# A minibinder against the helical face of a DUF4160 protein

A lone tryptophan stands out at the site studied here, on a helix otherwise marked by alanines, a leucine and several basic and polar side chains. The target was a DUF4160 domain-containing protein from Alphaproteobacteria, and the binder a helical miniprotein of 63 residues. All structures were computed, and every gain, loss or lack of change described below is likewise an estimate rather than a measurement.

Target sequence: MAVRALYLLPEMKPMPTVAIVAGVRIIFYWNDHSPPHFHVEFAEHRGQVSLETLELMEGSLPAAKLAAIRLWASSRQKDLLECWNKARNNEHPGMVE

Starting binder: SPDREELKEVLKDAKKKGMSPKEIAERLEALQKKYPKSKPIRIALEHVKKNGGGIDGLIEALA

Structure prediction before any mutation:
């Protein structure tokens, strides 16, 4: 058996990461509850950002990081909503560029 | 989107020239008048006014 680099090829993430923006991971949880949102992770910070308002709903993120995420998301809200709908239906959301 | 391109150039120039947060906010307010419905400009301006700087992440987000 050639168990060769599964850990060197991070193809199997525990949660779908759709982007990394200014060092912040953008994540959609499977079958998450409404209202539509995405999760952000940076160092020890965890938060949820509304897809409708782009405001932080829960958790924390350093202010400069949150501003970068809100700016990035502001031109991609439709794509991010598609990611939400896919993940809500247990389909892989893909990557957002 | 011309608003995003102009925002990117304003922030890059501000970083290059070491502008103060007050000067950056003034430039962004002028840009907001040109693009009053721009979400990216509003977000950038709110951040600078509330937090006084830290625009590197904004520039990265616009790349």
């Amino acid at each position: 058996m050639a168990v060769r680099a599964l850990y060197l090829l991070p193809e199997m993430k525990p949660m779908p990461t759709v982007a990394i923006v200014a060092g912040v991971r953008i994540i959609f949880y499977w079958n998450d509850h409404s209202p539509p949102h995405f999760h952000v992770e940076f160092a020890e910070h965890r938060g949820q950002v509304s897809l409708e308002t782009l405001e932080l709903m829960e958790g924390s993120l350093p202010a400069a990081k949150l501003a970068a995420i809100r700016l990035w998301a502001s031109s991609r809200q439709k794509d991010l909503l598609e990611c939400w709908n896919k993940a809500r239906n247990n389909e892989h959301p893909g990557m957002v560029e | 989107s011309p608003d995003r391109e102009e925002l990117k150039e304003v922030l890059k120039d501000a970083k290059k020239k070491g502008m103060s947060p007050k000067e950056i906010a003034e430039r962004l307010e002028a840009l907001q008048k040109k693009y009053p419905k721009s979400k990216p400009i509003r977000i950038a301006l709110e951040h600078v006014k509330k937090n006084g700087g830290g625009i590197d992440g904004l520039i990265e987000a616009l790349a």

The starting design could not be placed on the target with confidence. Each step was compared with the baseline, meaning the best design up to that point.

## Binder helices 2 and 3

Step 1, E23->Q, was predicted to bind more tightly and became the baseline. The mutation removed a negative charge from binder helix 2, but the glutamine made no lasting contact with the target, so the contacts did not explain the gain.

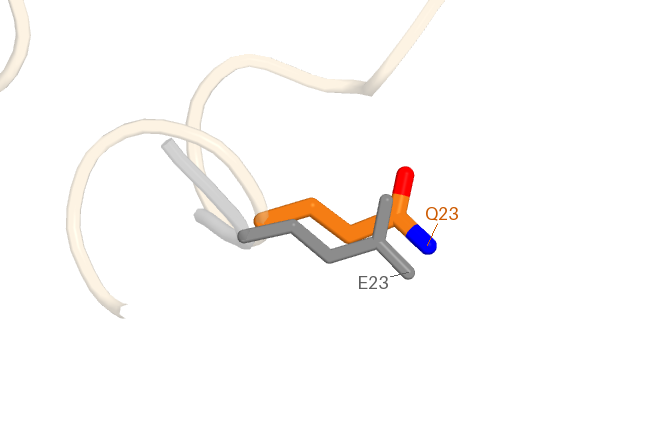
Binder E23->Q, with no target residue near enough to draw; close-ups show the old side chain in gray, the new one in orange and target residues in blue. Here and below, any dashes link polar atoms that lie close in one sampled model; the text counts only contacts that most of the models share.

In step 2, N51->S was expected to reduce affinity and was discarded. The asparagine, in helix 3, had rested against target A63, and with serine the binding mode became uncertain. The shorter side chain may have failed to reach that alanine.

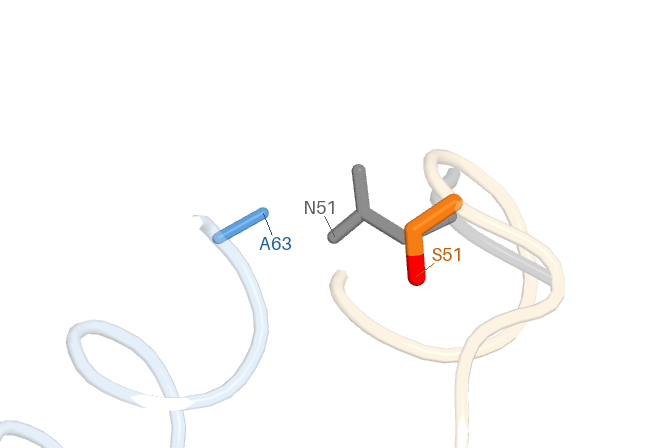
Binder N51->S beside target A63.

## Helix 4 and the alanine-rich surface

The mutation L58->T, in step 3, was predicted to destabilize the complex greatly and was set aside. The leucine, in helix 4, had lain against target A67 and L71, while the variant had no reliable placement. Threonine is shorter, partly polar and less suited to a helix, so it probably covered this nonpolar patch poorly.

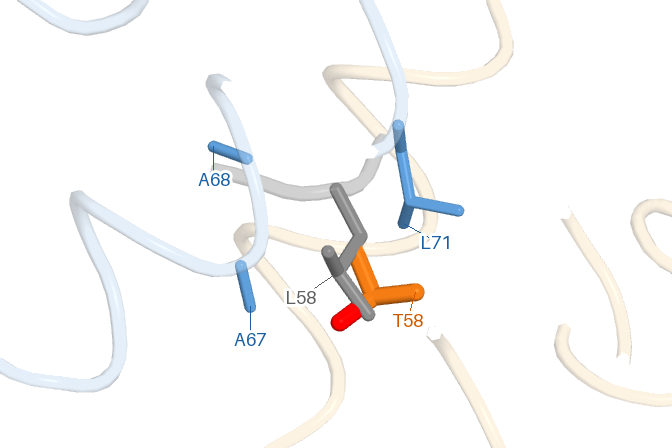
Binder L58->T with target A67, A68 and L71.

With G57->D, step 4 was superior by the score and became the new baseline. Glycine had only grazed target A22 and A68. Aspartate settled against target A22 and K65 and formed a salt bridge with the lysine, while binder L58 gained contact with target A68. The charge pair and closer fit plausibly contributed to the gain.

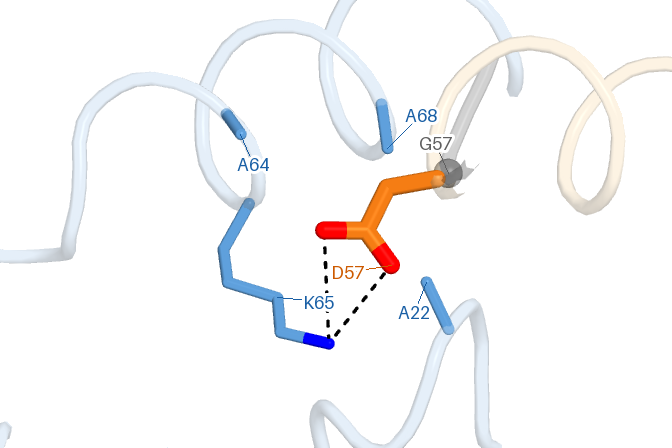
Binder G57->D with target A22, A64, K65 and A68.

Step 5 combined H47->M + E60->N, which made the design far less likely to bind, by the model, and neither was kept. The histidine in helix 3 had covered target A64 and A67, and the glutamate in helix 4 had leaned on the target's loop residue A22. No dependable arrangement remained, and the loss could not be assigned to either mutation.

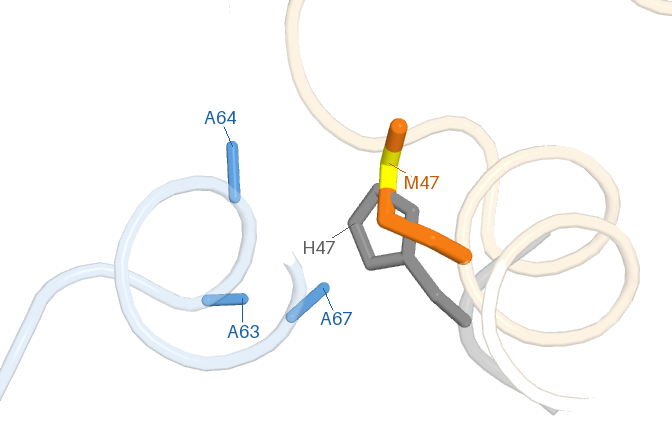
Binder H47->M with target A63, A64 and A67.

## Around target R70 and L71

In step 6, G18->K + P40->L was expected to enhance affinity greatly, and both entered the baseline. Binder position 18, in a loop, had no persistent target contact before or after. In helix 3, proline had only brushed target L71 and S74, whereas leucine nestled against L71, although binder L58 lost its contact with target A68. Better nonpolar packing was a plausible explanation, but neither mutation was tested alone.

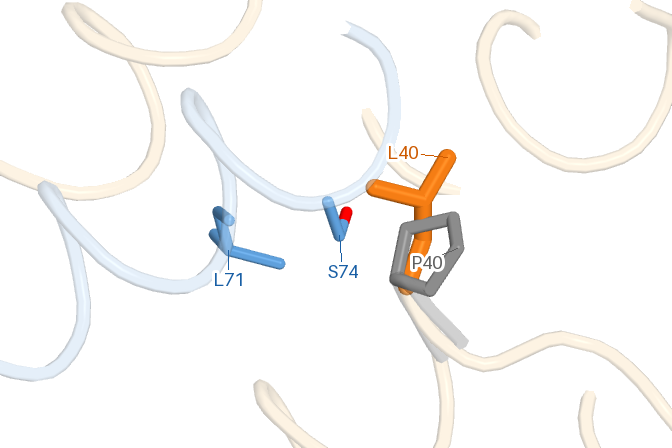
Binder P40->L with target L71 and S74.

Step 7, N51->L + A61->F, was predicted to bind much more weakly and was dropped. The original residues had met target A63 and A68, respectively, and the variant could not be positioned reliably. A phenyl ring may have been too bulky for the space at position 61, though the leucine could also have been responsible.

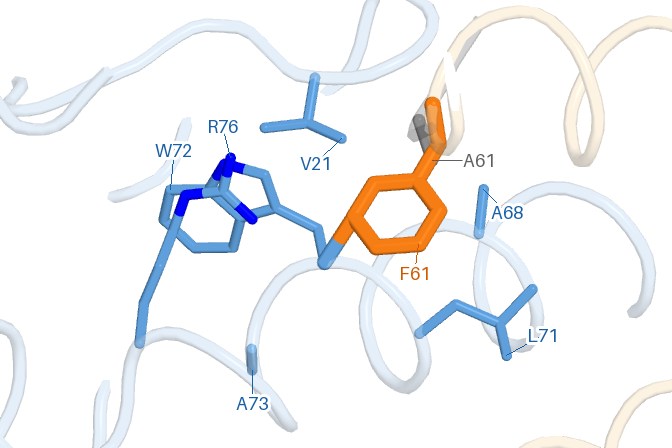
Binder A61->F with target V21, A68, L71, W72, A73 and R76.

For I43->R, step 8, the model predicted a severe destabilization, and the baseline stood. Isoleucine in helix 3 had fitted against target R70 and L71, but arginine left the binding mode unresolved. It presumably brought a positive charge too near R70 while removing nonpolar cover from L71.

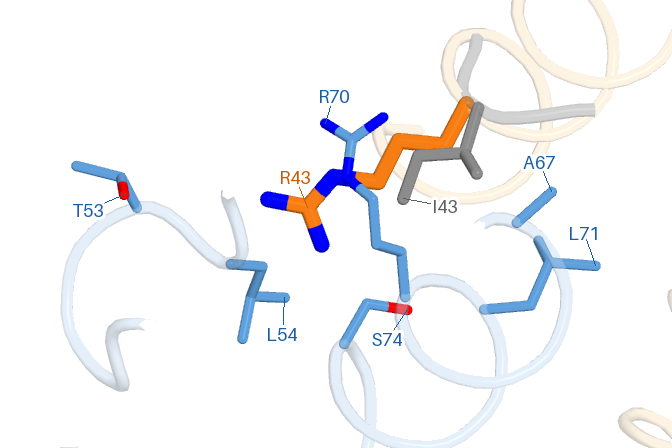
Binder I43->R, overlaid on the baseline's pose, with target T53, L54, A67, R70, L71 and S74.

## The polar margins at target K65 and Q77

D57->L, in step 9, was far inferior by the score and was not retained. Leucine still touched target A22 and K65 and also reached A64, but the salt bridge disappeared, as did the contact of binder E60 with target A22. Added nonpolar bulk apparently made a poor substitute for the charge pair.

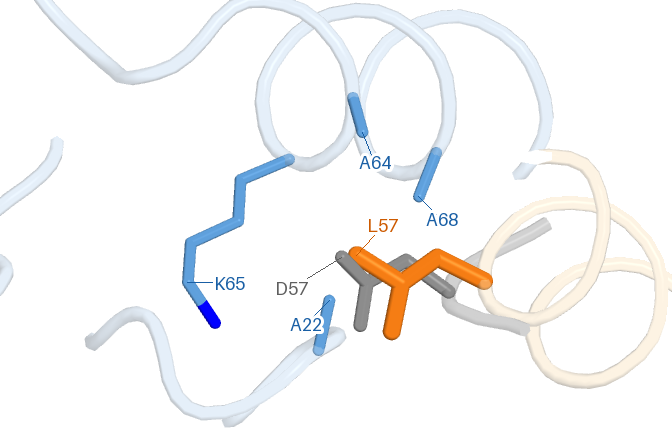
Binder D57->L with target A22, A64, K65 and A68.

The charge reversal K39->E, in step 10, left predicted affinity essentially unchanged and was not adopted. The lysine in helix 3 had donated a hydrogen bond to target Q77, whereas glutamate found no stable partner on the target. That bond seemed to contribute little, as is common where water competes for polar groups.

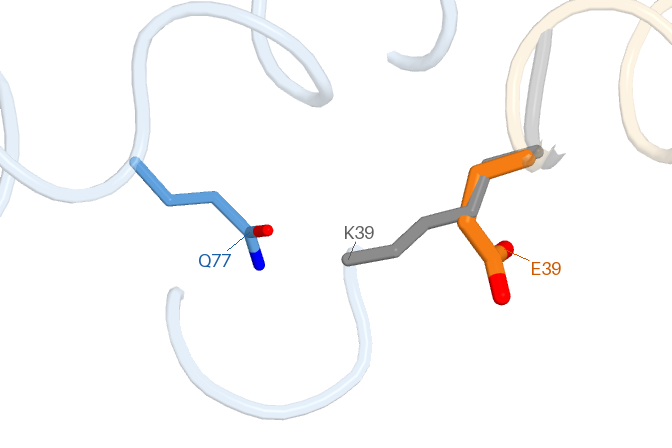
Binder K39->E beside target Q77.

## The nonpolar patch and its neighbours

Step 11 paired D57->N + L58->F, was expected to reduce affinity sharply, and was discarded. No trustworthy structure of the complex emerged. Asparagine lacked the charge that had paired with target K65, and phenylalanine put a larger, rigid ring where leucine had met target A67 and L71. Either could have caused the loss.

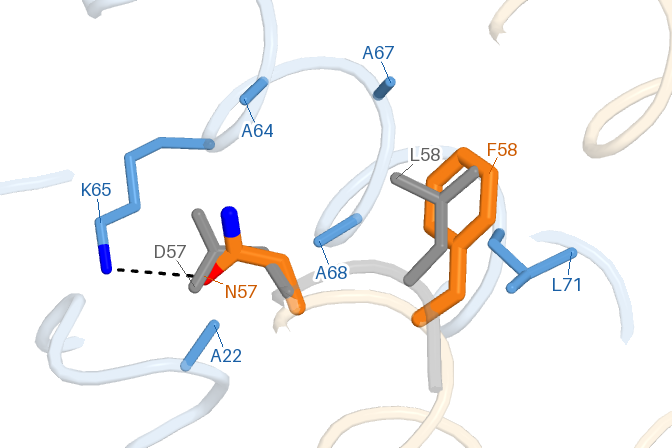
Binder D57->N + L58->F with target A22, A64, K65, A67, A68 and L71.

After L58->D, in step 12, the design was much less likely to bind, by the model, so leucine stayed. The variant's placement was again uncertain. Burying a carboxylate against target A67 and L71 would be costly, and together with the threonine result this suggested a need for a nonpolar side chain.

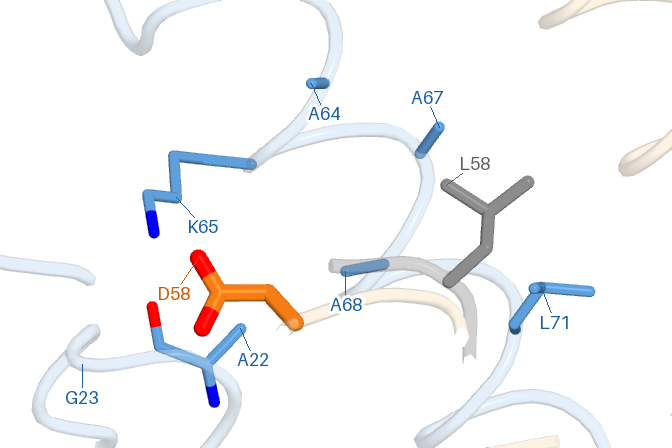
Binder L58->D, overlaid on the baseline's pose, with target A22, G23, A64, K65, A67, A68 and L71.

Step 13, I43->L, was about equal by the score, and the baseline kept isoleucine. Leucine preserved the contacts with target R70 and L71. Elsewhere, binder K39 came to rest on target S74, and binder R42 no longer sat near the like charge of target R70. Position 43 thus appeared to accept either aliphatic shape.

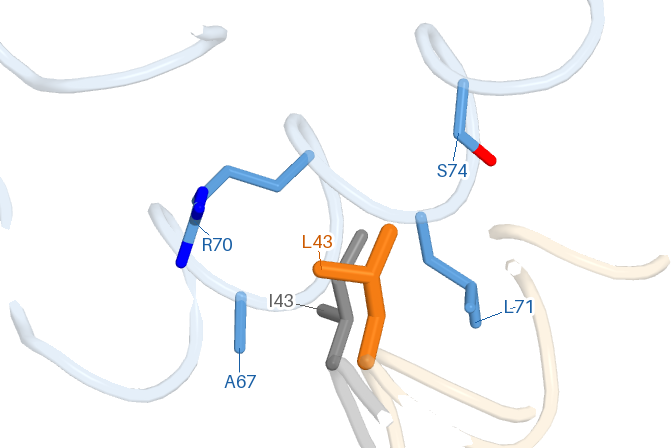
Binder I43->L with target A67, R70, L71 and S74.

## Helix 4 beside target A22 and K65

In step 14, D57->V was predicted to bind far more weakly and was set aside. Valine met target A22, A64 and A68 but gave up K65. Binder L58 regained target A68, while binder N51 and E60 lost target A63 and A22, respectively. As with leucine, nonpolar contacts did not seem to repay the lost salt bridge.

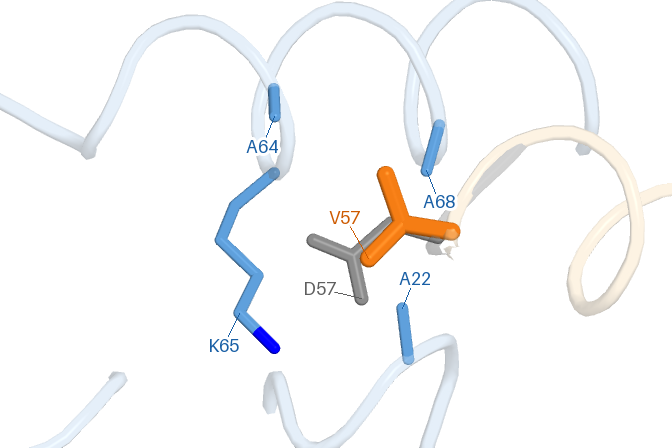
Binder D57->V with target A22, A64, K65 and A68.

The pair D57->A + A61->V, in step 15, had little effect on the predicted stability of the complex and was not carried forward. Alanine lost the salt bridge and only skimmed target A22, A64 and A68. Valine kept the contact with target A68 and extended to L71 and W72, while binder K39 and L58 gained target S74 and A68, respectively. This packing may have offset the lost charge pair, or a small residue at position 57 may simply have been easier to accommodate than leucine or valine.

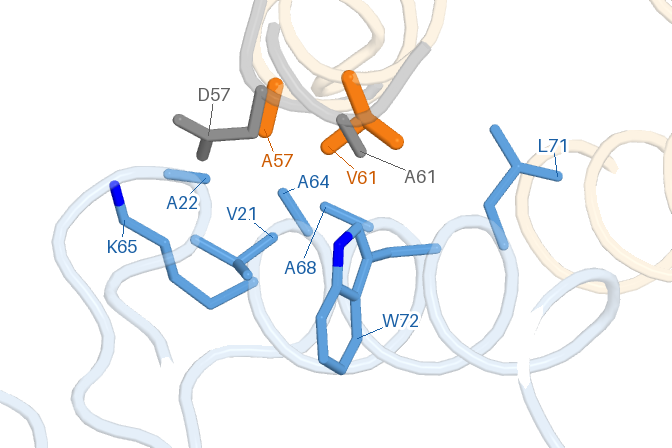
Binder D57->A + A61->V with target V21, A22, A64, K65, A68, L71 and W72.

With D57->S + E60->R, step 16 was expected to lower affinity greatly, and the baseline was unchanged. Both original residues had touched target A22, and the variant had no well-defined binding mode. Removing two acids and adding a base may have been unfavorable near target K65, but the mutations' separate effects were unknown.

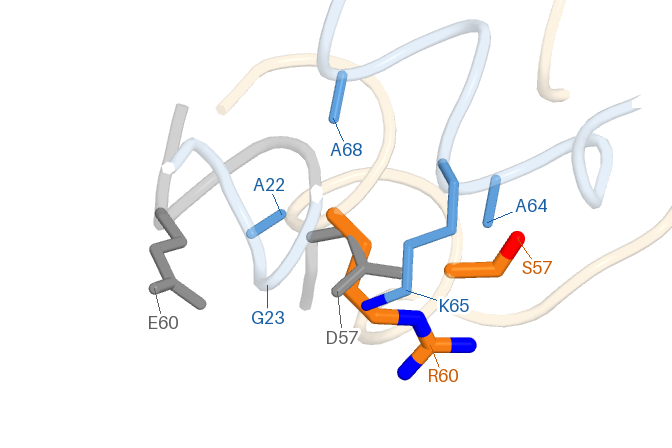
Binder D57->S + E60->R, overlaid on the baseline's pose, with target A22, G23, A64, K65 and A68.

## The interface as a whole

The best design was that of step 6, carrying G18->K + E23->Q + P40->L + G57->D. It was predicted to bind far more tightly than the starting design, with a confidently modelled interface.

Final binder: SPDREELKEVLKDAKKKKMSPKQIAERLEALQKKYPKSKLIRIALEHVKKNGGGIDDLIEALA

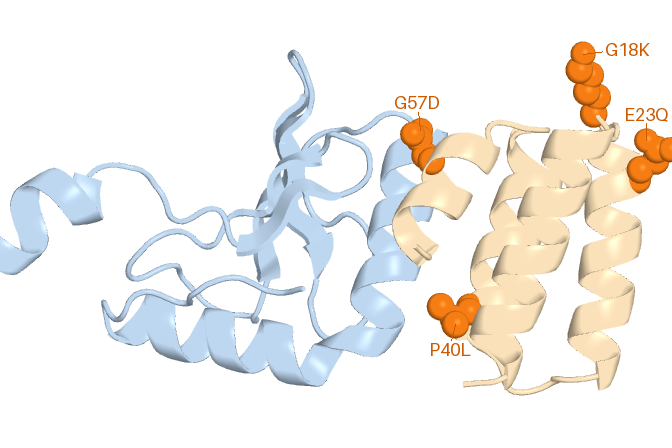
The final complex, with the target in pale blue, the binder in pale orange and side chains that differ from the start as orange spheres.

The predictions favored aliphatic cover for target L71, supplied by binder L40, I43, L58 and L62. Position 43 accepted isoleucine or leucine, and position 58 did best with leucine. Binder N51, H47 and A61 lay over target A63, A64, A67 and A68. Asparagine was preferred to serine at position 51, and valine at 61 was tolerated alongside alanine at 57.

Around this core, acidic binder residues faced basic target residues: D57 paired with K65, and E46, which was never varied, with R70. Binder E60 rested on target A22, while the hydrogen bond from binder K39 to target Q77 appeared dispensable. The predictions argued against polar residues at binder position 58, arginine at 43, and leucine or valine at 57. Phenylalanine at 58 or 61 and replacements of H47 or E60 also fared poorly in the model, though only in paired mutations.